The target was the UPF0033 domain-containing protein from Pyrodictium delaneyi.

Target sequence: MAQQGEVVDLRGKICPEPYVRAMKLLEQAPKGSVLRIVMDSWRRVIMLVSAVKALGMKVDVAKHDEKSFLITIEKSVEEKKEKS

Starting antibody Fv, heavy chain (HC) and light chain (LC), each numbered sequentially: VH: EVQLQQSGPELVQPGASVKISCKTSGYDFYFFVDHWVKQSHGKSLEWIGGILPYRGATSYKQSFKDKATLTVDKSSSTAYMELNSLTSEDSAVYYCATDPAEYWGQGTLVTVSA VL: DILLTQSPAILSVSPGERVSFSCRASQSTKKFLHWFQQRINGSPRLLIEYTSELISGIPSRFSGSGSGTDFTLTINSVESEDIADYYCQQTFSSPYTFGSGTKLEIK

Predicted complex (target, then binder):
Amino acid sequence: MAQQGEVVDLRGKICPEPYVRAMKLLEQAPKGSVLRIVMDSWRRVIMLVSAVKALGMKVDVAKHDEKSFLITIEKSVEEKKEKS
Amino acid sequence: EVQLQQSGPELVQPGASVKISCKTSGYDFYFFVDHWVKQSHGKSLEWIGGILPYRGATSYKQSFKDKATLTVDKSSSTAYMELNSLTSEDSAVYYCATDPAEYWGQGTLVTVSA
Amino acid sequence: DILLTQSPAILSVSPGERVSFSCRASQSTKKFLHWFQQRINGSPRLLIEYTSELISGIPSRFSGSGSGTDFTLTINSVESEDIADYYCQQTFSSPYTFGSGTKLEIK
Repeated sequence: MAQQGEVVDLRGKICPEPYVRAMKLLEQAPKGSVLRIVMDSWRRVIMLVSAVKALGMKVDVAKHDEKSFLITIEKSVEEKKEKS
Repeated sequence: EVQLQQSGPELVQPGASVKISCKTSGYDFYFFVDHWVKQSHGKSLEWIGGILPYRGATSYKQSFKDKATLTVDKSSSTAYMELNSLTSEDSAVYYCATDPAEYWGQGTLVTVSA
Repeated sequence: DILLTQSPAILSVSPGERVSFSCRASQSTKKFLHWFQQRINGSPRLLIEYTSELISGIPSRFSGSGSGTDFTLTINSVESEDIADYYCQQTFSSPYTFGSGTKLEIK
């Protein structure tokens, strides 16, 4: 269980595209850190989960409220089981 | 506007390899997964795999893991798929597409001569 | 893997008729079920995403519905340019999978 990390709220944001913002946050995050992102679009949640899993990182999705989700990502080193 | 331009048709011999390109424009290539899809003549679409240009991370359908290799060249916003050890079963049209698959390349016909 | 079964394989209708395409999933895709049109010699064209969301530029005669494992694409009044193969796709779980397709013929 990660011990810290501020929640980044990307609900209702259209510009810049919330998925792109989430990926930039992931890119900039320190190795070994935990990102917590709130999104309110299933399309974007699934895209983010798919990308994070392709990167070999742990990801969890939980309900945040009626119309939104909390995505928790543990940033790790790539080179898991998948070939790059 | 978003465009995916694929390389032209390939006629190849059994046992050879082919590398198909998919040049993208009009969107942020770096963070979007590029998907590849096979369509044999008269058959349905079959997802091969995807690649995320950020770190070159790949995901493959298990049946394609030893057949296809996905790569990217970030500087040219071009995705590539290499198919190895070609047989007649690999003759198909191959597409690249965005994620979500709103935009598709025009397709690349690969014909493996008997 | 989530298997998508489309039925029937061929639909033959007259212009102006209402037609429905069926797609059944072997397990829940939630709502991550999408519909594509492919005309002869053309690339697939996304019509409907997320079960029912019409893609910009697609005629309003197309609609999608369903949930869980049963999904439907409907053309309210078929036009001759709708002659094509139609495929469903799920993107809920890797590997992504497509249905076997339904061919629409116009009498």

Every structure and binding outcome described here came from computation, not experiment.

We began with HC D28T, and the mutant came out far behind in the prediction. HC Asp28, in CDR-H1, had only grazed the target's Val20, yet with threonine the antibody could not be placed reliably. So faint a contact did not explain so large a loss, and we kept the starting design as the parent sequence.

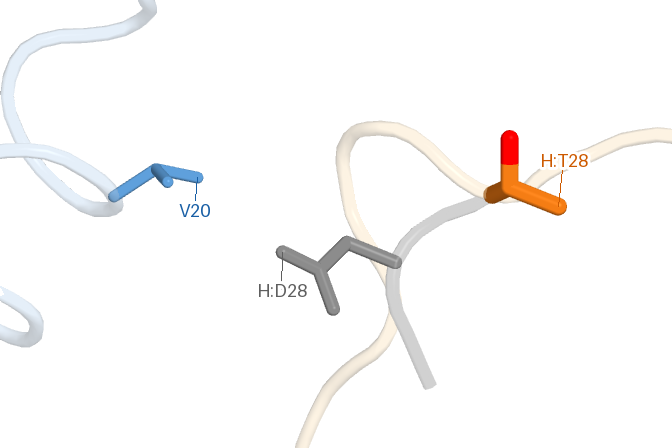
HC D28T near target Val20, overlaid on the parent's pose, with the old side chain gray, the new one orange and target residues blue. Here and below, any dashes link polar atoms that lie close in one sampled model; the description keeps to bonds found in a majority of the models.

With HC R55Y, predicted binding was weaker. HC Arg55, in CDR-H2, had rested on the target's Leu55 and formed a salt bridge with its Glu78, whereas the mutant's pose was uncertain. Tyrosine carries no positive charge, which probably mattered beside this acidic target loop. The arginine stayed.

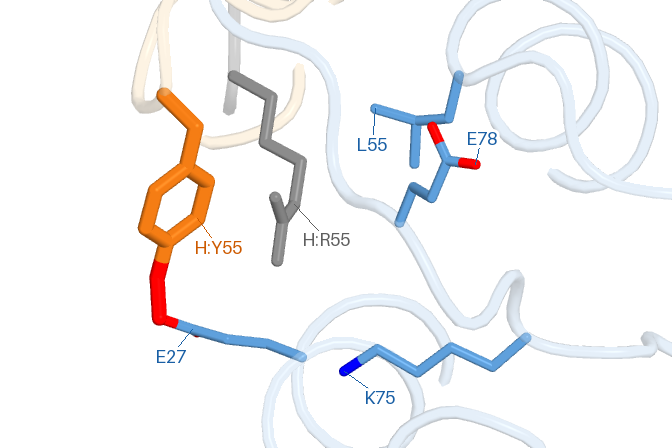
HC R55Y with target Glu27, Leu55, Lys75 and Glu78.

LC F32S was predicted to be tolerated, ranking about level with the parent sequence. The CDR-L1 phenylalanine had lain against the target's Trp42 and Ile46, and serine made no lasting contact. However, LC Tyr50 picked up Ile46, perhaps making up for the missing ring. With nothing gained, the mutation was not adopted.

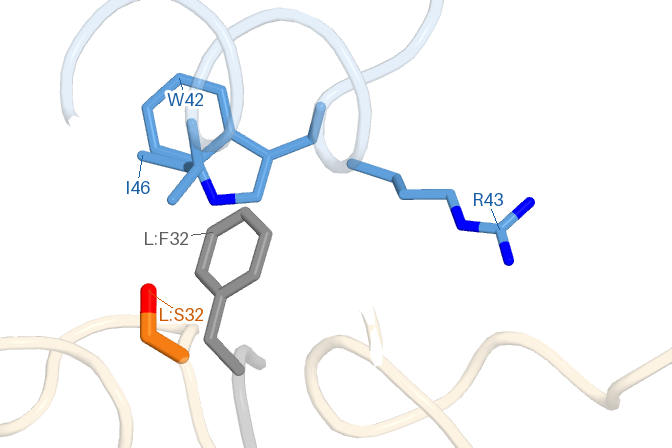
LC F32S with target Trp42, Arg43 and Ile46.

Next came HC F31Y together with HC P100Q, a pair predicted to stabilize the complex. HC Phe31 had made a backbone hydrogen bond to the target's Tyr19 and lain along its helical residues Met23, Lys24 and Glu27. Tyrosine kept the backbone bond and the packing against Met23 and Lys24, reached Val20, and hydrogen-bonded to Glu27, a natural partner for a hydroxyl.

In CDR-H3, HC Pro100 had touched the target's Arg43 and Met47, while glutamine touched Ile46 and Met47. LC Tyr50 also gained contact with Ile46. Neither mutation could be credited alone, and both entered the parent sequence.

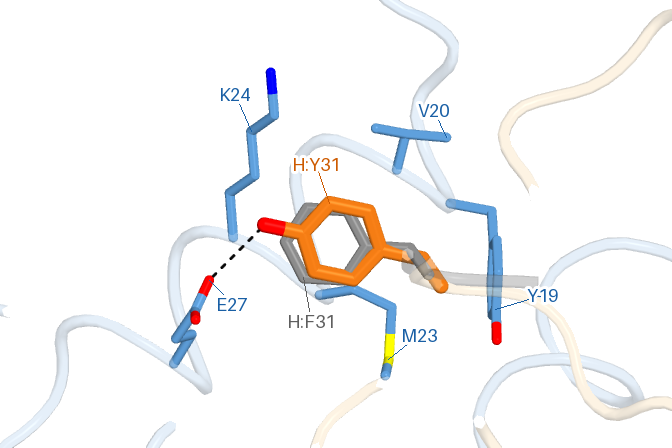
HC F31Y with target Tyr19, Val20, Met23, Lys24 and Glu27.

HC Y54L ranked worse. In the parent sequence, this CDR-H2 tyrosine contacted the target's Glu27, Leu55 and Glu79, with a hydrogen bond to Glu79. Leucine held on to Glu27 and Leu55 but lost Glu79, and a hydrogen bond from LC Tyr50 to the target's Trp42 also disappeared. The site seemed to favor a ring with a polar tip, so tyrosine remained.

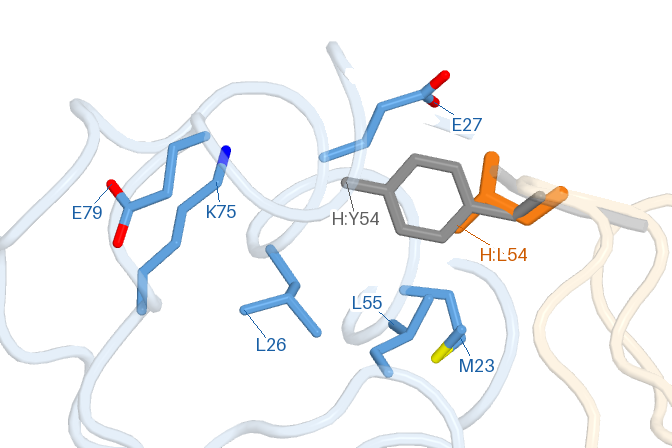
HC Y54L with target Glu27, Leu55 and Glu79.

Combining HC D28E with HC Y31H was predicted to be severely damaging. No dependable pose emerged. Glutamate lengthened the side chain near the target's Val20, and histidine may have been too short to match the way HC Tyr31 stretched from Val20 to Glu27. Either mutation could have been responsible, and both were dropped.

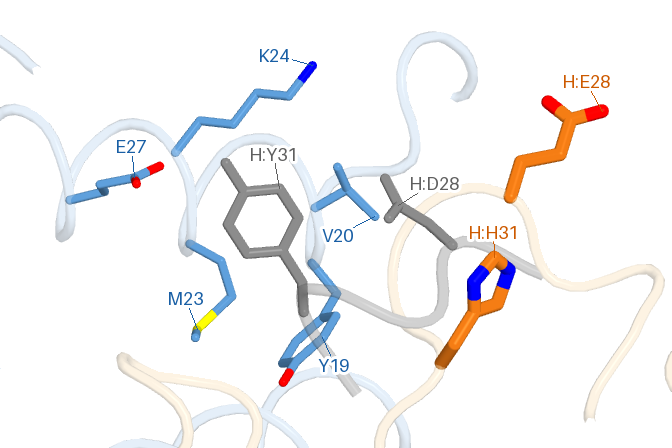
HC D28E and HC Y31H overlaid on the parent's pose, with target Tyr19, Val20, Met23, Lys24 and Glu27.

For HC Y54N with HC Q100W, predicted binding was much weaker. Asparagine merely brushed the target's Glu27, giving up the tyrosine's hold on Leu55 and Glu79. Tryptophan kept Met47, lost Ile46 and made a backbone hydrogen bond to Arg43. The antibody shifted, bringing LC Glu53 against Trp42 but breaking the salt bridge from HC Arg55 to Glu79, among other contacts. The smaller residue, the bulkier one or both may have driven that movement, and we kept neither.

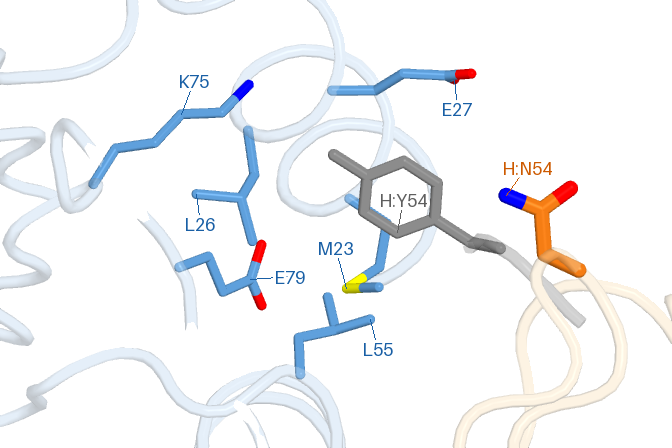
HC Y54N with target Glu27, Leu55 and Glu79.

The mutant carrying HC R55W and HC D99I fell far behind in the prediction. HC Arg55 had been lying against the target's Leu55 and Val77, hydrogen-bonding to the Glu78 backbone and pairing with Glu79. Tryptophan instead settled against Leu26, Glu27 and Met57. In CDR-H3, isoleucine lost the contact HC Asp99 had made with Met47.

The pose moved, and although the LC gained contacts at the target's Val49 and Ser50, HC Tyr30 and HC Tyr31 lost their hydrogen bonds to Glu27. This fitted a preference for arginine beside the acidic loop, though the two mutations could not be separated. The parent sequence stood.

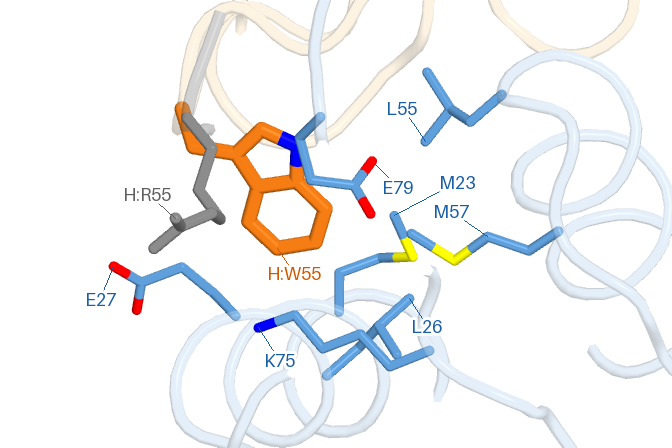
HC R55W, with the parent overlaid on the mutant's pose, beside target Leu26, Glu27, Leu55, Met57 and Glu79.

LC L54S was predicted to be advantageous. Neither leucine nor serine at this CDR-L2 position made sustained contact with the target. The model even lost the salt bridge from HC Glu102 to Arg43, along with hydrogen bonds from LC Tyr50 to Trp42 and LC Tyr96 to Ser50. The contacts therefore offered no explanation, but the serine was carried forward.

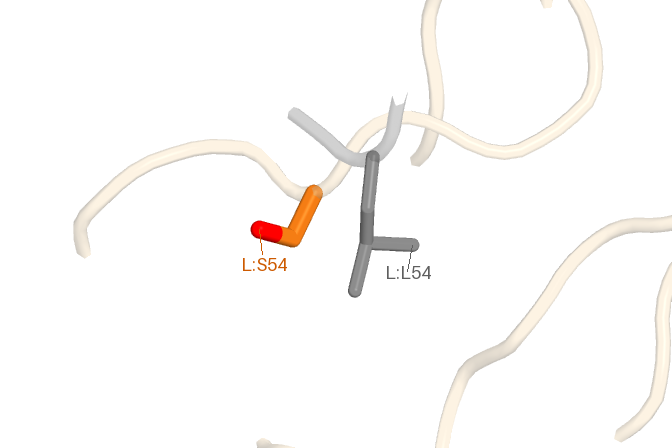
LC L54S, with no target residue close enough to be drawn.

HC A57P was predicted to destabilize the complex greatly. The CDR-H2 alanine had touched the target's Leu55, and with proline no trustworthy pose was found. Proline restricts the backbone, which may have been awkward in this particular sequence context. The mutant was set aside.

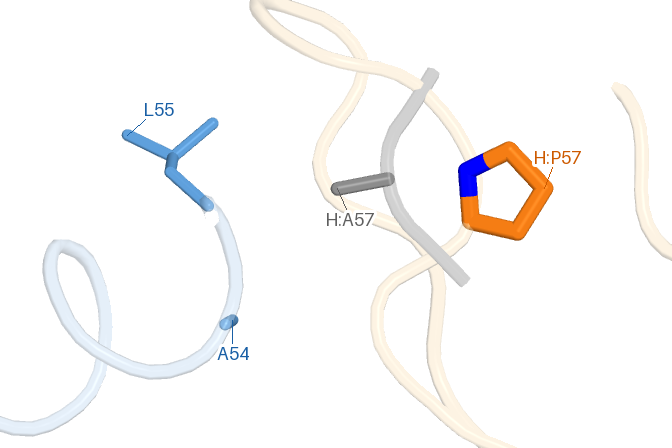
HC A57P overlaid on the parent's pose, with target Ala54 and Leu55.

Predicted binding was stronger with HC V33F. The CDR-H1 valine had made no consistent target contact, whereas phenylalanine reached the target's Ala51 and Ala54, and HC Leu52 gained contact with Ala51 too. Alanines leave room on a helix surface, and the larger ring plausibly filled it. This mutant became the parent sequence.

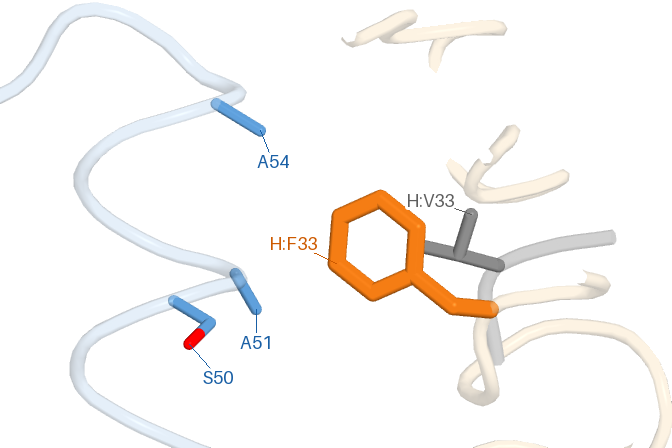
HC V33F with target Ser50, Ala51 and Ala54.

We then saw HC A57P paired with HC A101F, and the mutant came out ahead in the prediction. HC Ala57 had been touching the target's Ala54, and proline covered both Ala54 and Leu55. At HC position 101, in CDR-H3, neither residue held a target contact.

The same proline had fared very badly before, but now HC Phe33 and HC Phe101 were both present. Its effect evidently depended on context, though we could not tell which phenylalanine mattered or whether proline itself drove the gain. Both mutations were kept.

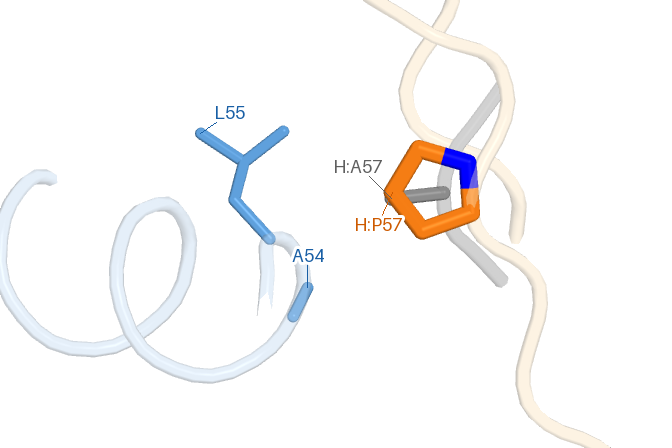
HC A57P with target Ala54 and Leu55.

HC L52Y ranked far worse. The CDR-H2 leucine had nestled against the target's Ala51 and Leu55, and tyrosine retained only Ala51. Although LC Glu53 gained contact with Trp42, HC Phe33 came away from Ser50, Ala51 and Ala54. The bigger side chain probably crowded a patch that leucine and phenylalanine had shared comfortably, so leucine stayed.

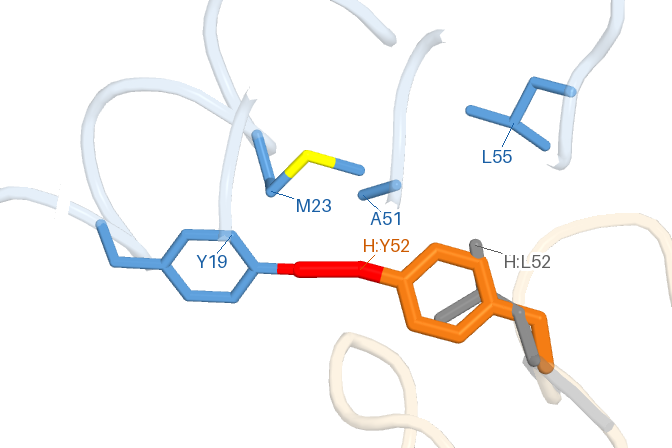
HC L52Y with target Tyr19, Met23, Ala51 and Leu55.

LC K31D left predicted binding essentially unchanged. The CDR-L1 lysine had leaned on the target's Trp42, and aspartate hydrogen-bonded to it instead, while LC Glu49 lost its packing against Arg43. This position appeared to accept either charge, and the parent sequence kept its lysine.

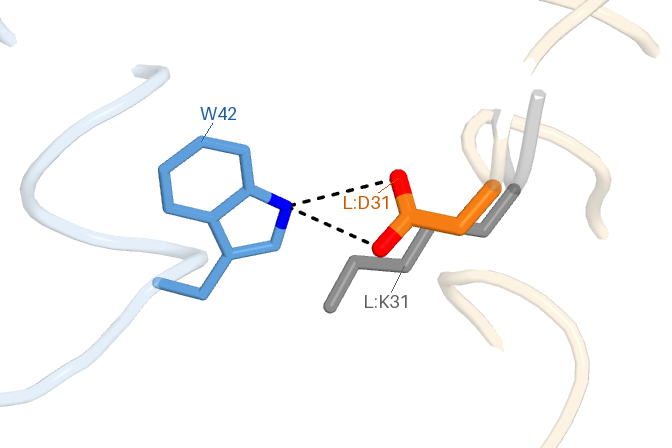
LC K31D with target Trp42.

HC Y31R was predicted to be highly damaging. Tyrosine had lain across the target's Val20, Met23 and Lys24 while bonding to Tyr19 and Glu27, but the arginine mutant had no credible pose. Arginine could in principle pair with Glu27, yet it lacks the aromatic ring and would bring positive charge near Lys24. Either might explain the result, and tyrosine was retained.

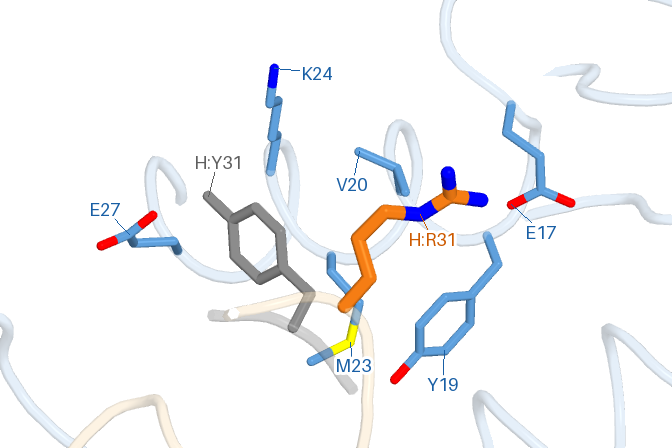
HC Y31R overlaid on the parent's pose, with target Tyr19, Val20, Met23, Lys24 and Glu27.

HC Y54K also came out far behind in the prediction. Tyrosine had contacted the target's Met23, Glu27, Leu55 and Glu79. Lysine kept Met23 and Leu55 and formed salt bridges with both glutamates, which looked attractive. However, HC Tyr30 lost its hydrogen bond to Glu27, and HC Arg55 lost Val77 and its salt bridge to Glu79. The lysine may have competed with its neighbors for the same acids, and like leucine and asparagine it lacked the ring. It was not adopted.

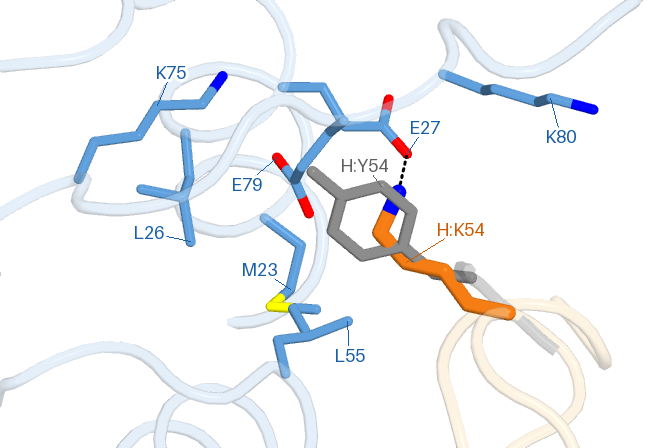
HC Y54K with target Met23, Glu27, Leu55 and Glu79.

The best design overall thus carried HC F31Y, V33F, A57P, P100Q and A101F, together with LC L54S. Its predicted binding was far stronger than that of the starting antibody, and its interface was modelled with confidence.

Final sequence: VH: EVQLQQSGPELVQPGASVKISCKTSGYDFYYFFDHWVKQSHGKSLEWIGGILPYRGPTSYKQSFKDKATLTVDKSSSTAYMELNSLTSEDSAVYYCATDQFEYWGQGTLVTVSA VL: DILLTQSPAILSVSPGERVSFSCRASQSTKKFLHWFQQRINGSPRLLIEYTSESISGIPSRFSGSGSGTDFTLTINSVESEDIADYYCQQTFSSPYTFGSGTKLEIK

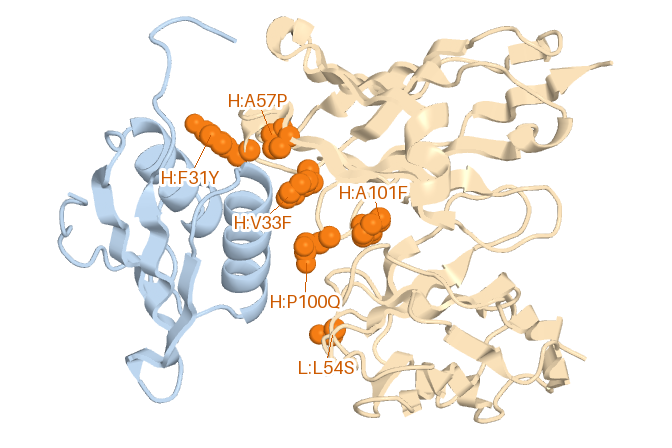
The final complex, with the target pale blue, the antibody pale orange and side chains that differ from the start as orange spheres.

So what did this target want? Along its helix from Tyr19 to Glu27, the predictions favored aromatic CDR-H1 residues: HC Tyr31 and HC Phe32 covering the nonpolar surface, with HC Tyr30 and HC Tyr31 hydrogen-bonding to Glu27. Over the target's Ala51, Ala54 and Leu55, they favored closely fitted nonpolar side chains, namely a ring at HC position 33, leucine at HC position 52 and, in the right context, proline at HC position 57. The acidic loop around Glu79 was best met by HC Tyr54 and HC Arg55.

HC Asp99 and HC Gln100 covered the target's Met47, while HC Glu102 and LC Glu49 supplied negative charge for Arg43. LC Tyr50 lay across Trp42, Arg43 and Ile46, and nearby LC positions 31 and 32 were more forgiving. LC Ser54 was favored without touching the target.

The predictions argued against replacing HC Asp28 despite its modest contact, putting positive charge in place of HC Tyr31 or HC Tyr54, exchanging HC Arg55 for an aromatic residue, or enlarging HC Leu52 to tyrosine. Above all, they favored new contacts that left the neighboring ones intact.